# Nanobody variants against the sulfur carrier protein ThiS

Target, ThiS from Bacillota: MCMKVNGKERAVPAEGTVLALLKELGHDPQRVAVEKNGTIIPRAQFAEEKLTDADHLEVVCFVGGG

Starting nanobody, numbered sequentially along the chain: EVQLLESGGGEVQPGGSLRLSCAASGFTLSKYWISWYRQAPGKQREWVSTITPRGGTAYAESVKGRFTISRDNAKNTLYLQMSSLRAEDTAVYYCAKHGSPDYDGDGGDGFAYWGQGTLVTVKP

Predicted starting complex, target first:
Amino acid sequence: MCMKVNGKERAVPAEGTVLALLKELGHDPQRVAVEKNGTIIPRAQFAEEKLTDADHLEVVCFVGGG
Amino acid sequence: EVQLLESGGGEVQPGGSLRLSCAASGFTLSKYWISWYRQAPGKQREWVSTITPRGGTAYAESVKGRFTISRDNAKNTLYLQMSSLRAEDTAVYYCAKHGSPDYDGDGGDGFAYWGQGTLVTVKP
Repeated sequence: MCMKVNGKERAVPAEGTVLALLKELGHDPQRVAVEKNGTIIPRAQFAEEKLTDADHLEVVCFVGGG
Repeated sequence: EVQLLESGGGEVQPGGSLRLSCAASGFTLSKYWISWYRQAPGKQREWVSTITPRGGTAYAESVKGRFTISRDNAKNTLYLQMSSLRAEDTAVYYCAKHGSPDYDGDGGDGFAYWGQGTLVTVKP
């Protein structure tokens, strides 16, 4: 079983955090927003927010600076 | 074609209220992250509020407790209820559809779309 990210199965990163997932996906943490299981995860928490095989994540472009 | 059409702007006294609308066409609004942004004259566009498909909401600190984002899925329309308006809230307000940064992951492009804006003026 794998977690789901934007509707696709993906393995939990070795470090097990939202930040690690974003790095594996090649996303700039300063240019995205993340929702885990219906909860928006603040950027300050990306490095500490843990992931499991049961998690459902949505990652979107965040155009707040543009 | 994806389109976003903002309306409801106007002039209001300090302390007043307005409700902005954003009519979406070409997509189902409730399936995407949708946000309000604003741009005051001579300033950068700033984020105001976001609603997610699951109904999660977030607000910029400057508007918390005064603004409420919502949507009406039957009308495919996003709303921003603004109250306790202040002069610093004067701006053109835009709604935006967020896209995925990994468009190959969901079969679509990961781009944001913007409306044309609606002007809110809070009188001095």

All structures and binding outcomes here are computed; none comes from a measurement.

## 1. Arg54, Gly99, Ser100 and Asp102

The binder changes are Arg54 to Thr in CDR2, with Gly99 to Tyr, Ser100 to Gln and Asp102 to Tyr in CDR3. Predicted binding is weaker, so the starting design stays. Originally, Arg54 rests against target Gly38, Gly99 shares a backbone hydrogen bond with target Cys61, Ser100 hydrogen-bonds to target Asn6, and Asp102 grazes target His27. The variant cannot be placed reliably, and no single change can be blamed.

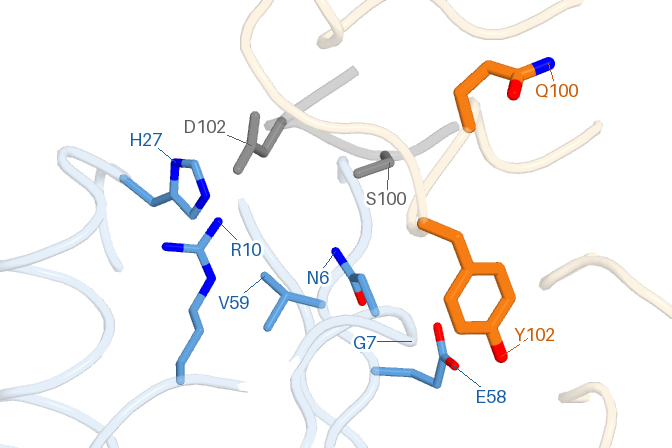
Asp102 to Tyr and Ser100 to Gln are overlaid on the earlier pose, with old side chains gray, new ones orange, and target residues including Asn6 and His27 blue. Here and below, any dashes link polar atoms that lie close in one sampled model; the text follows the consensus of the predictions, so the two can differ.

## 2. Gly107

Changing binder Gly107 to Trp in CDR3 leaves predicted affinity about the same, and the change is not kept. Glycine has no lasting contact, and the indole only brushes target Arg31 and Cys61, probably burying too little surface to matter.

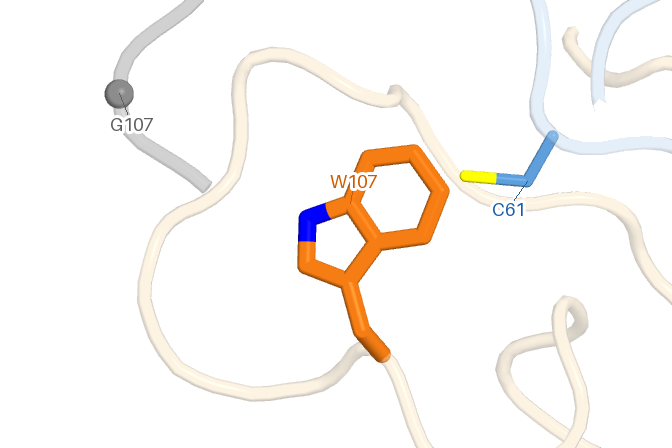
Gly107 to Trp appears beside target Cys61, with the old binder overlaid on the new pose.

## 3. Ala58

With Ala58 to Asn in CDR2, the nanobody is expected to be a weaker binder, so alanine stays. Its methyl group lightly touches target Ile40. A polar amide may suit that hydrophobic neighbour poorly, but the variant's placement is too uncertain to tell.

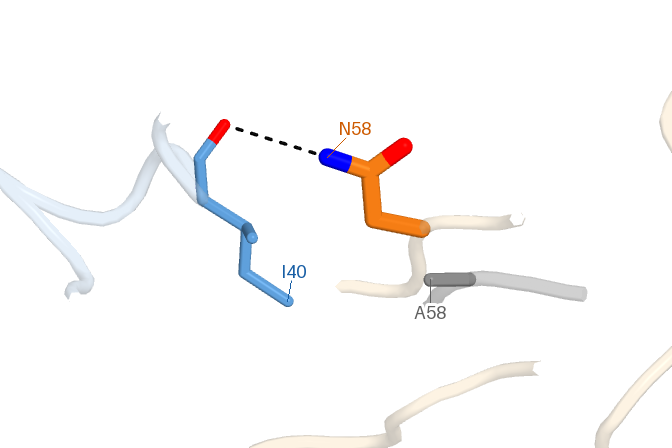
Ala58 to Asn is shown with target Ile40.

## 4. Pro101

Binder Pro101 to Met, in CDR3, makes little difference to predicted binding and is set aside. Proline nestles against target His27, Val59, Val60 and Cys61. The variant has no dependable pose, so the contacts cannot explain this tolerance.

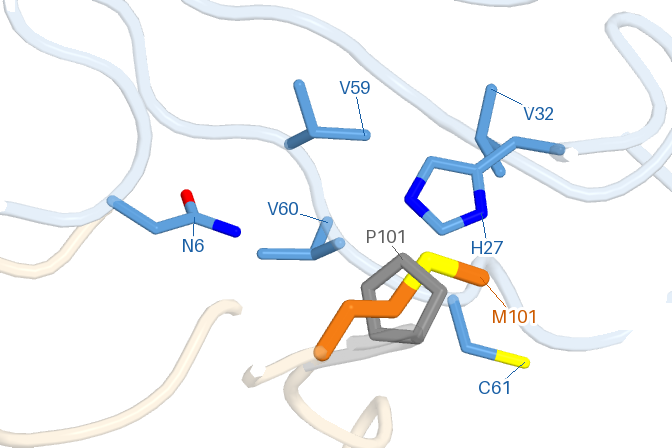
Pro101 to Met is shown among target residues including His27, Val59, Val60 and Cys61.

## 5. Pro53, Ala58, Gly107 and Asp109

This variant combines Pro53 to Arg and Ala58 to Asp in CDR2 with Gly107 to Trp and Asp109 to Tyr in CDR3. The modelled interface improves, making it the best design so far.

Previously, these positions offered only Ala58's light touch on target Ile40. Now binder Arg53 forms a salt bridge with target Glu58, and binder Asp58 with target Arg43. Trp107 skims target Asn6 and Val59, and Tyr109 skims target Cys61. The pose shifts: binder Trp33 gains a hydrogen bond to target Glu58 but loses packing against target Val34 and Ile40, and binder His98 loses its bond to the target Cys61 backbone. Charge pairing plausibly helps, though its effect is not isolated.

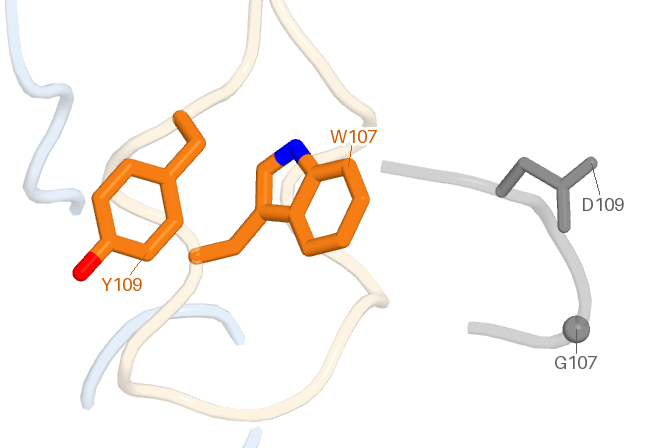
Gly107 to Trp and Asp109 to Tyr are shown with the old binder overlaid on the new pose.

## 6. Trp107

Predicted affinity holds steady when binder Trp107 changes to His, and tryptophan is retained. The smaller ring gives up faint contacts with target Asn6 and Val59, which suggests they contribute little in this pose.

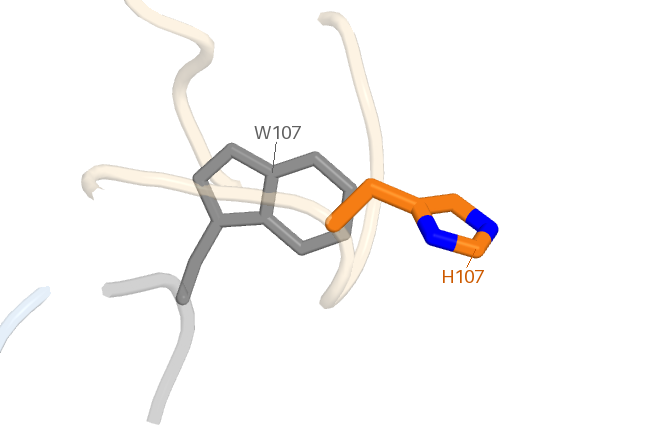
Trp107 to His is shown with the old binder overlaid on the new pose.

## 7. Phe111

After binder Phe111 to Pro in CDR3, predicted affinity is higher, and the change is carried forward. Both residues lie against target Val63, so the contacts do not explain the gain. Proline's restricted backbone may steady the loop.

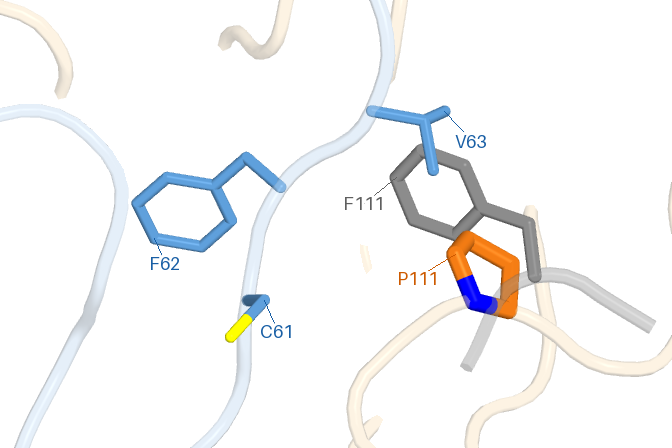
Phe111 to Pro appears with target Cys61, Phe62 and Val63.

## 8. Gly105

Binder Gly105 to Asp in CDR3 leaves predicted binding essentially unchanged and is not adopted. Neither residue engages the target consistently. Elsewhere, binder Thr50 gains packing against target Phe62, without evident benefit.

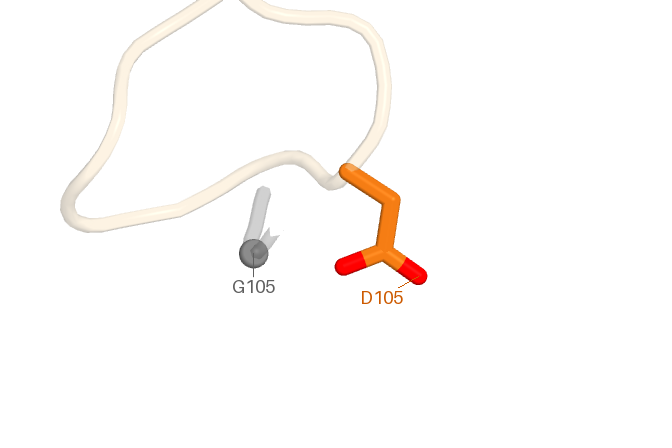
Gly105 to Asp is shown with no target residue close enough to draw.

## 9. Arg54

Changing binder Arg54 to Leu makes predicted binding far weaker, so arginine stays. It lies against target Gly38, whereas the leucine variant has no reliable placement. A long, flexible, charged side chain may fit this spot better than a branched hydrocarbon, although that contact hardly explains so large a loss.

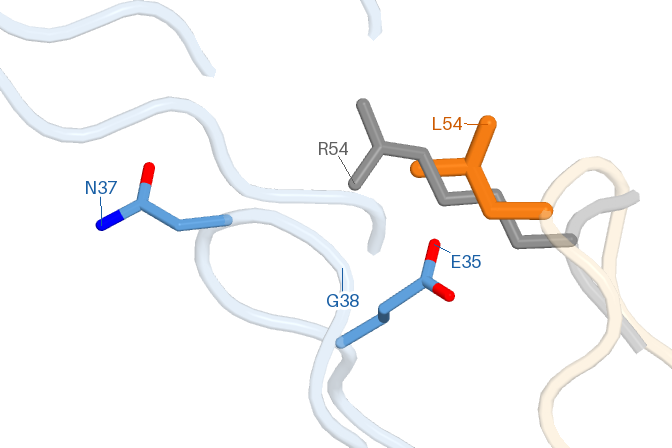
Arg54 to Leu is shown near target Glu35, Asn37 and Gly38.

## 10. Trp33, Thr52, Gly56 and His98

The binder takes Trp33 to Ile in CDR1, Thr52 to Lys and Gly56 to Ile in CDR2, and His98 to Leu in CDR3. Predicted affinity is much lower, and none is kept.

In the best design so far, Trp33 covers target Ala33, Glu35, Glu58 and Val60 and hydrogen-bonds to that Glu58. Thr52 hydrogen-bonds to target Glu35 and leans on target Ile40, which Gly56 grazes, while His98 meets target Val60. The variant's pose is uncertain. Losing the broad indole could be costly, but the changes cannot be separated.

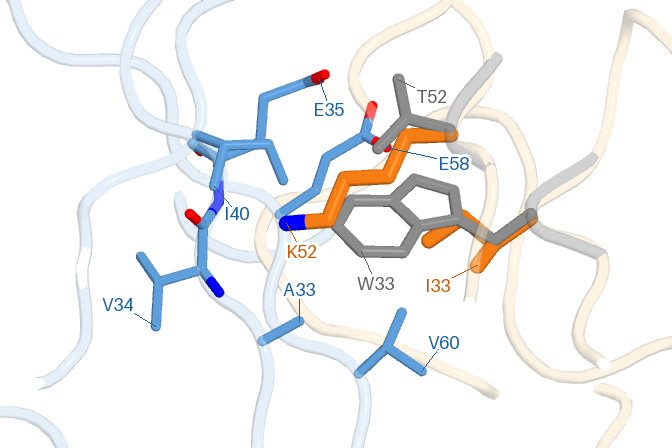
Trp33 to Ile and Thr52 to Lys are overlaid on the earlier pose, near target residues including Glu35, Ile40, Glu58 and Val60.

## 11. Thr52 and Gly110

With Thr52 to Ser in CDR2 and Gly110 to Glu in CDR3, the variant is expected to be a stronger binder and becomes the best design so far. Serine preserves the hydrogen bond to target Glu35 while shedding threonine's packing against target Glu35 and Ile40. Glu110 settles against target Val63, where glycine only brushed target Cys61 and Val63. A hydroxyl seems sufficient at position 52, but either change could supply the gain.

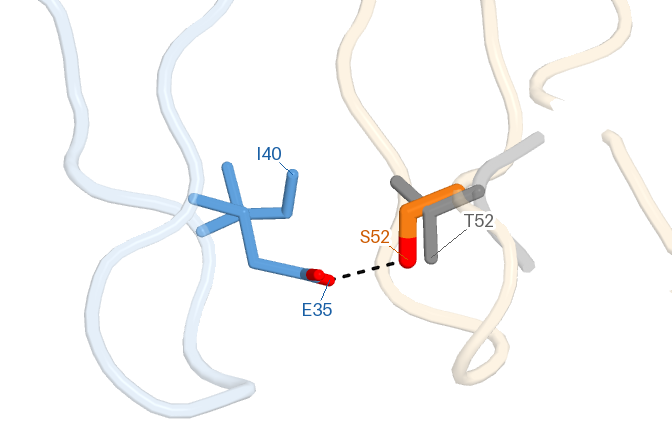
Thr52 to Ser appears with target Glu35 and Ile40.

## 12. Thr50

The modelled interface deteriorates with binder Thr50 to Met in CDR2, so threonine stays.

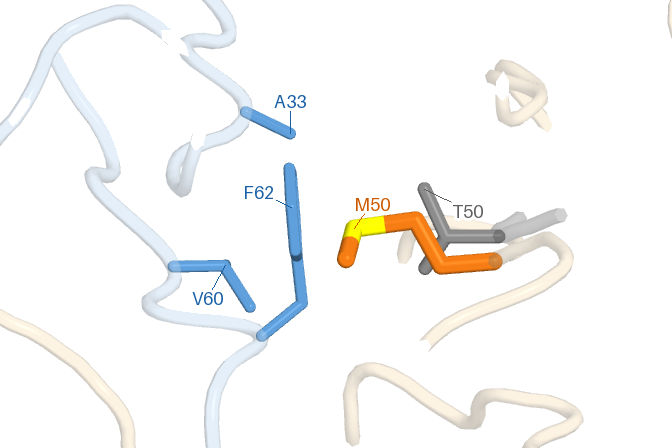
Thr50 to Met is shown with target Ala33, Val60 and Phe62.

## 13. Ser100

Binder Ser100 to Gly in CDR3 gives stronger predicted binding and is carried forward. Neither residue has a lasting target contact at this stage. Elsewhere, binder Trp107 gains packing against target Lys8 and a backbone hydrogen bond to target His27, and binder Thr50 meets target Phe62. Binder Pro101 and Glu110 lose their packing against target Asn6 and Val63, respectively. Glycine's flexibility may let the loop seat Trp107 better.

For comparison, the discarded Met50 variant packs against target Ala33, Val60 and Phe62, where threonine merely grazed Ala33. It also brings Trp107 onto target Lys8, adds a backbone bond between Tyr109 and target Val59, and loses the Glu110 packing. Those contacts do not readily explain its lower predicted affinity; methionine may crowd the interface.

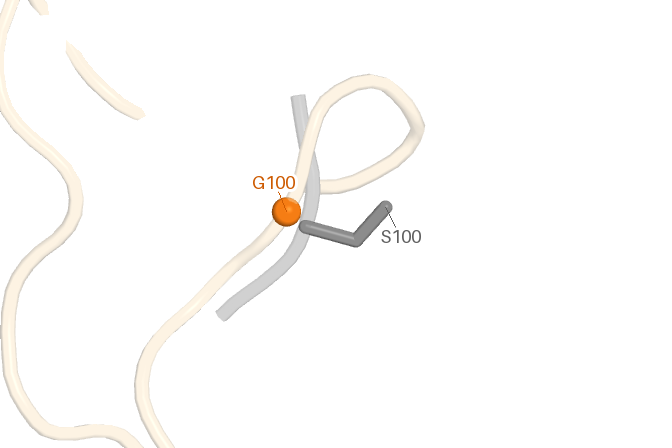
Ser100 to Gly is shown with no target residue close enough to draw.

## 14. Asp58 and Tyr109

Binder Asp58 to Gln and Tyr109 to Asn together make the modelled interface deteriorate sharply, and both are dropped. Gln58 rests against target Ile40 in place of the salt bridge to target Arg43. By now, Tyr109 lies against target Asn6, Glu58 and Val60 and pairs its backbone with target Val59 and Cys61; asparagine only grazes Cys61.

Binder Gly108 picks up a backbone bond to target Cys61, and Trp107 moves from target Val5, Lys8 and Arg10 to Asn6 and Glu58. The tyrosine ring may hold the loop in register, though the lost charge pair could matter too.

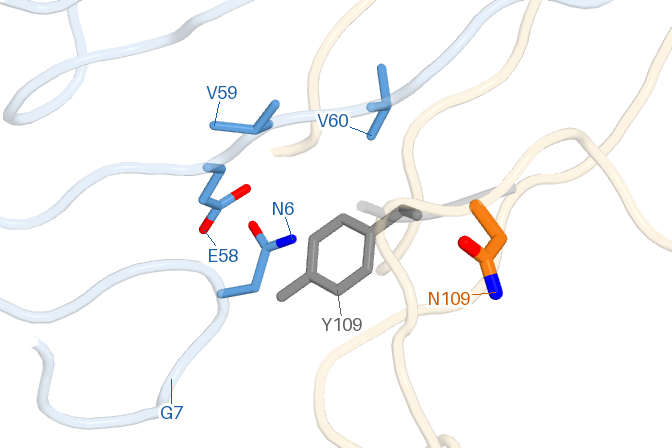
Tyr109 to Asn appears with target Asn6, Gly7, Glu58, Val59 and Val60.

## 15. Pro111

For binder Pro111 to Trp, predicted affinity is lower, so proline remains. The larger ring has only a glancing contact with target Val63, against which proline packs. Binder framework Arg45 loses its backbone bond to target Gly65, and Trp107 trades target Val5 and Lys8 for Asn6 and Glu58. Since phenylalanine also trails proline, loop shape probably matters more here than aromatic surface.

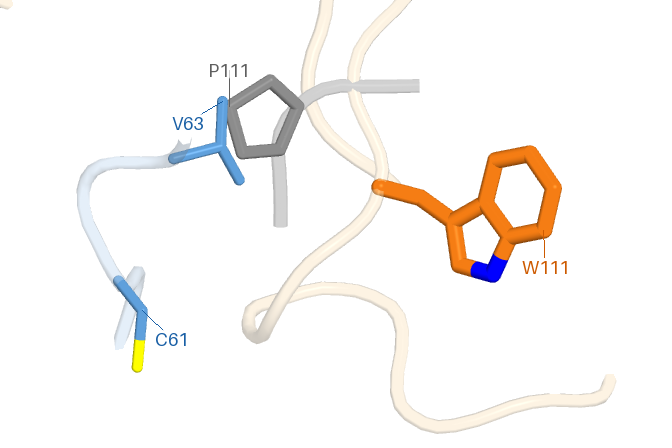
Pro111 to Trp is shown with target Cys61 and Val63.

## 16. Ser52, Arg53, Gly108 and Tyr109

The changes are Ser52 to Gly and Arg53 to Pro in CDR2, with Gly108 to Ser and Tyr109 to Arg in CDR3. This is expected to be a far weaker binder and is discarded. It removes the hydroxyl that bonds to target Glu35, the charge paired with target Glu58, and the ring against target Asn6, Glu58 and Val60. Gly108 had only light contacts, including target His27. Without a trustworthy pose, the cause remains unresolved.

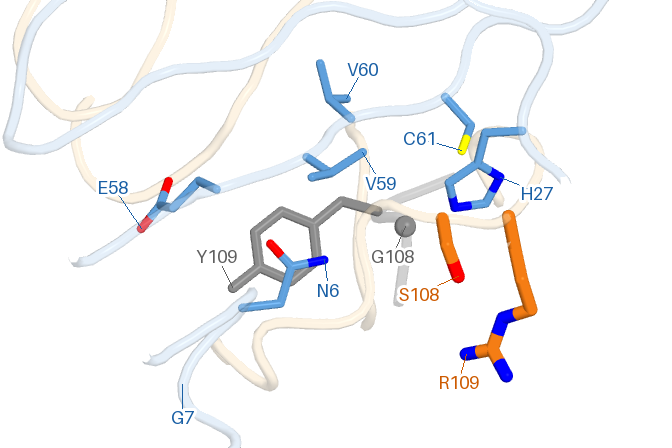
Tyr109 to Arg and Gly108 to Ser are overlaid on the earlier pose, near target residues including Asn6, His27, Val59 and Cys61.

## 17. Asp58, Gly105, Asp106 and Tyr109

Binder Asp58 to Glu accompanies Gly105 to Glu, Asp106 to Gln and Tyr109 to Ile in CDR3. Predicted binding is weaker, and the best design so far stands.

The longer acid at binder position 58 lies against target Ile40 instead of pairing with target Arg43, suggesting that geometry matters alongside charge. Ile109 only brushes target Cys61, losing tyrosine's packing and backbone bonds. Position 105 still grazes target Lys8, while 106 no longer does. Binder Trp107 exchanges target Lys8 for Asn6, and Glu110 regains target Val63. No change is isolated.

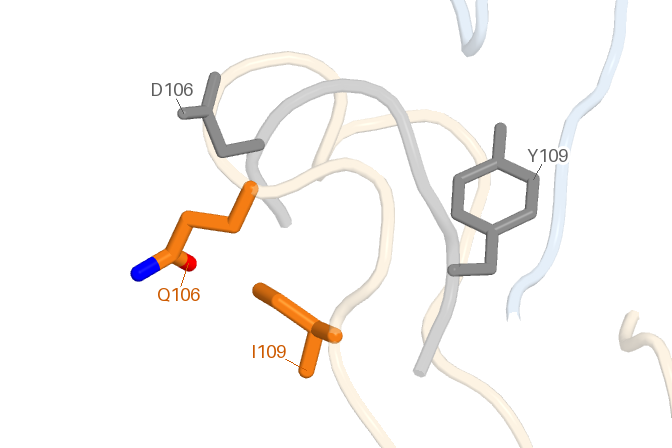
Tyr109 to Ile and Asp106 to Gln are shown with the old binder overlaid on the new pose.

## 18. Gly105

Binder Gly105 to Asp, made in the current background, leaves predicted affinity about level and is not kept. A faint touch on target Lys8 becomes a backbone hydrogen bond, which may add little if water can satisfy the same groups.

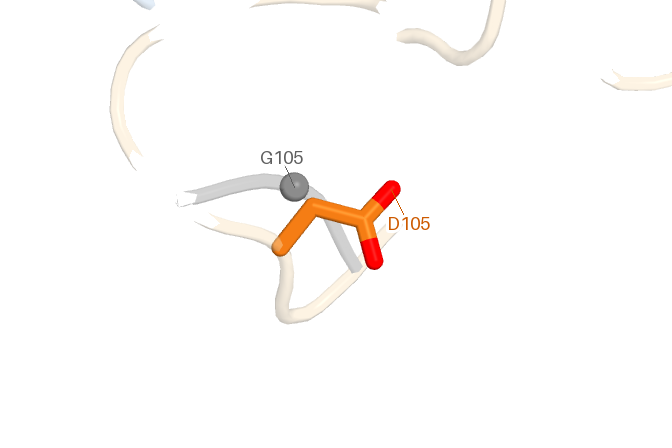
Gly105 to Asp is shown in close-up.

## The overall best design

The best design comes from variant 13 and carries Thr52 to Ser, Pro53 to Arg, Ala58 to Asp, Ser100 to Gly, Gly107 to Trp, Asp109 to Tyr, Gly110 to Glu and Phe111 to Pro. Its interface is modelled with confidence, and predicted binding is far stronger than at the start.

Final sequence: EVQLLESGGGEVQPGGSLRLSCAASGFTLSKYWISWYRQAPGKQREWVSTISRRGGTDYAESVKGRFTISRDNAKNTLYLQMSSLRAEDTAVYYCAKHGGPDYDGDWGYEPAYWGQGTLVTVKP

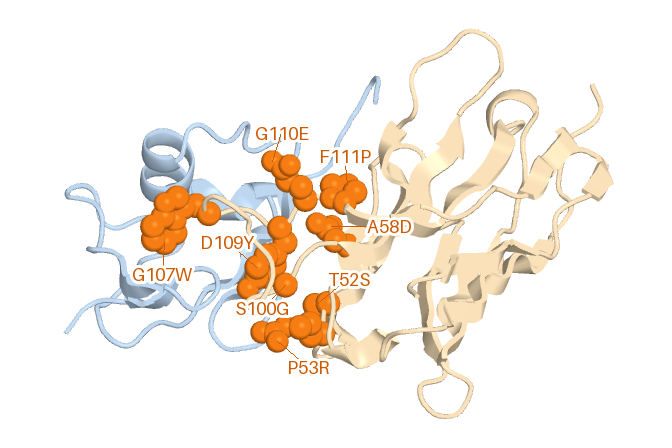
The final complex shows the target in pale blue and the binder in pale orange, with side chains that differ from the start as orange spheres.

## What ThiS wants from a binder

The predictions favor matched polar groups in CDR2: Arg53 opposite target Glu58, a short acid at binder position 58 opposite target Arg43, and a small hydroxyl at 52 for target Glu35. Arg54 stays against target Gly38, and CDR1's Trp33 spans target Glu35, Ile40, Glu58 and Val60.

In CDR3, they favor Tyr109, with its backbone paired to target Val59 and Cys61, and a loop containing Gly100 and Pro111 that lays Trp107 against target Val5, Lys8, Arg10 and Leu25. Binder His98 meets target Val60, while the untested framework aromatics Tyr37, Trp47 and Trp114 together cover target Phe62 and Val63.

The models disfavor leucine at binder position 54, methionine at 50, asparagine at 58 and large aromatics at 111. Replacing Trp33 or Tyr109 also looks risky, although those replacements always come with other changes.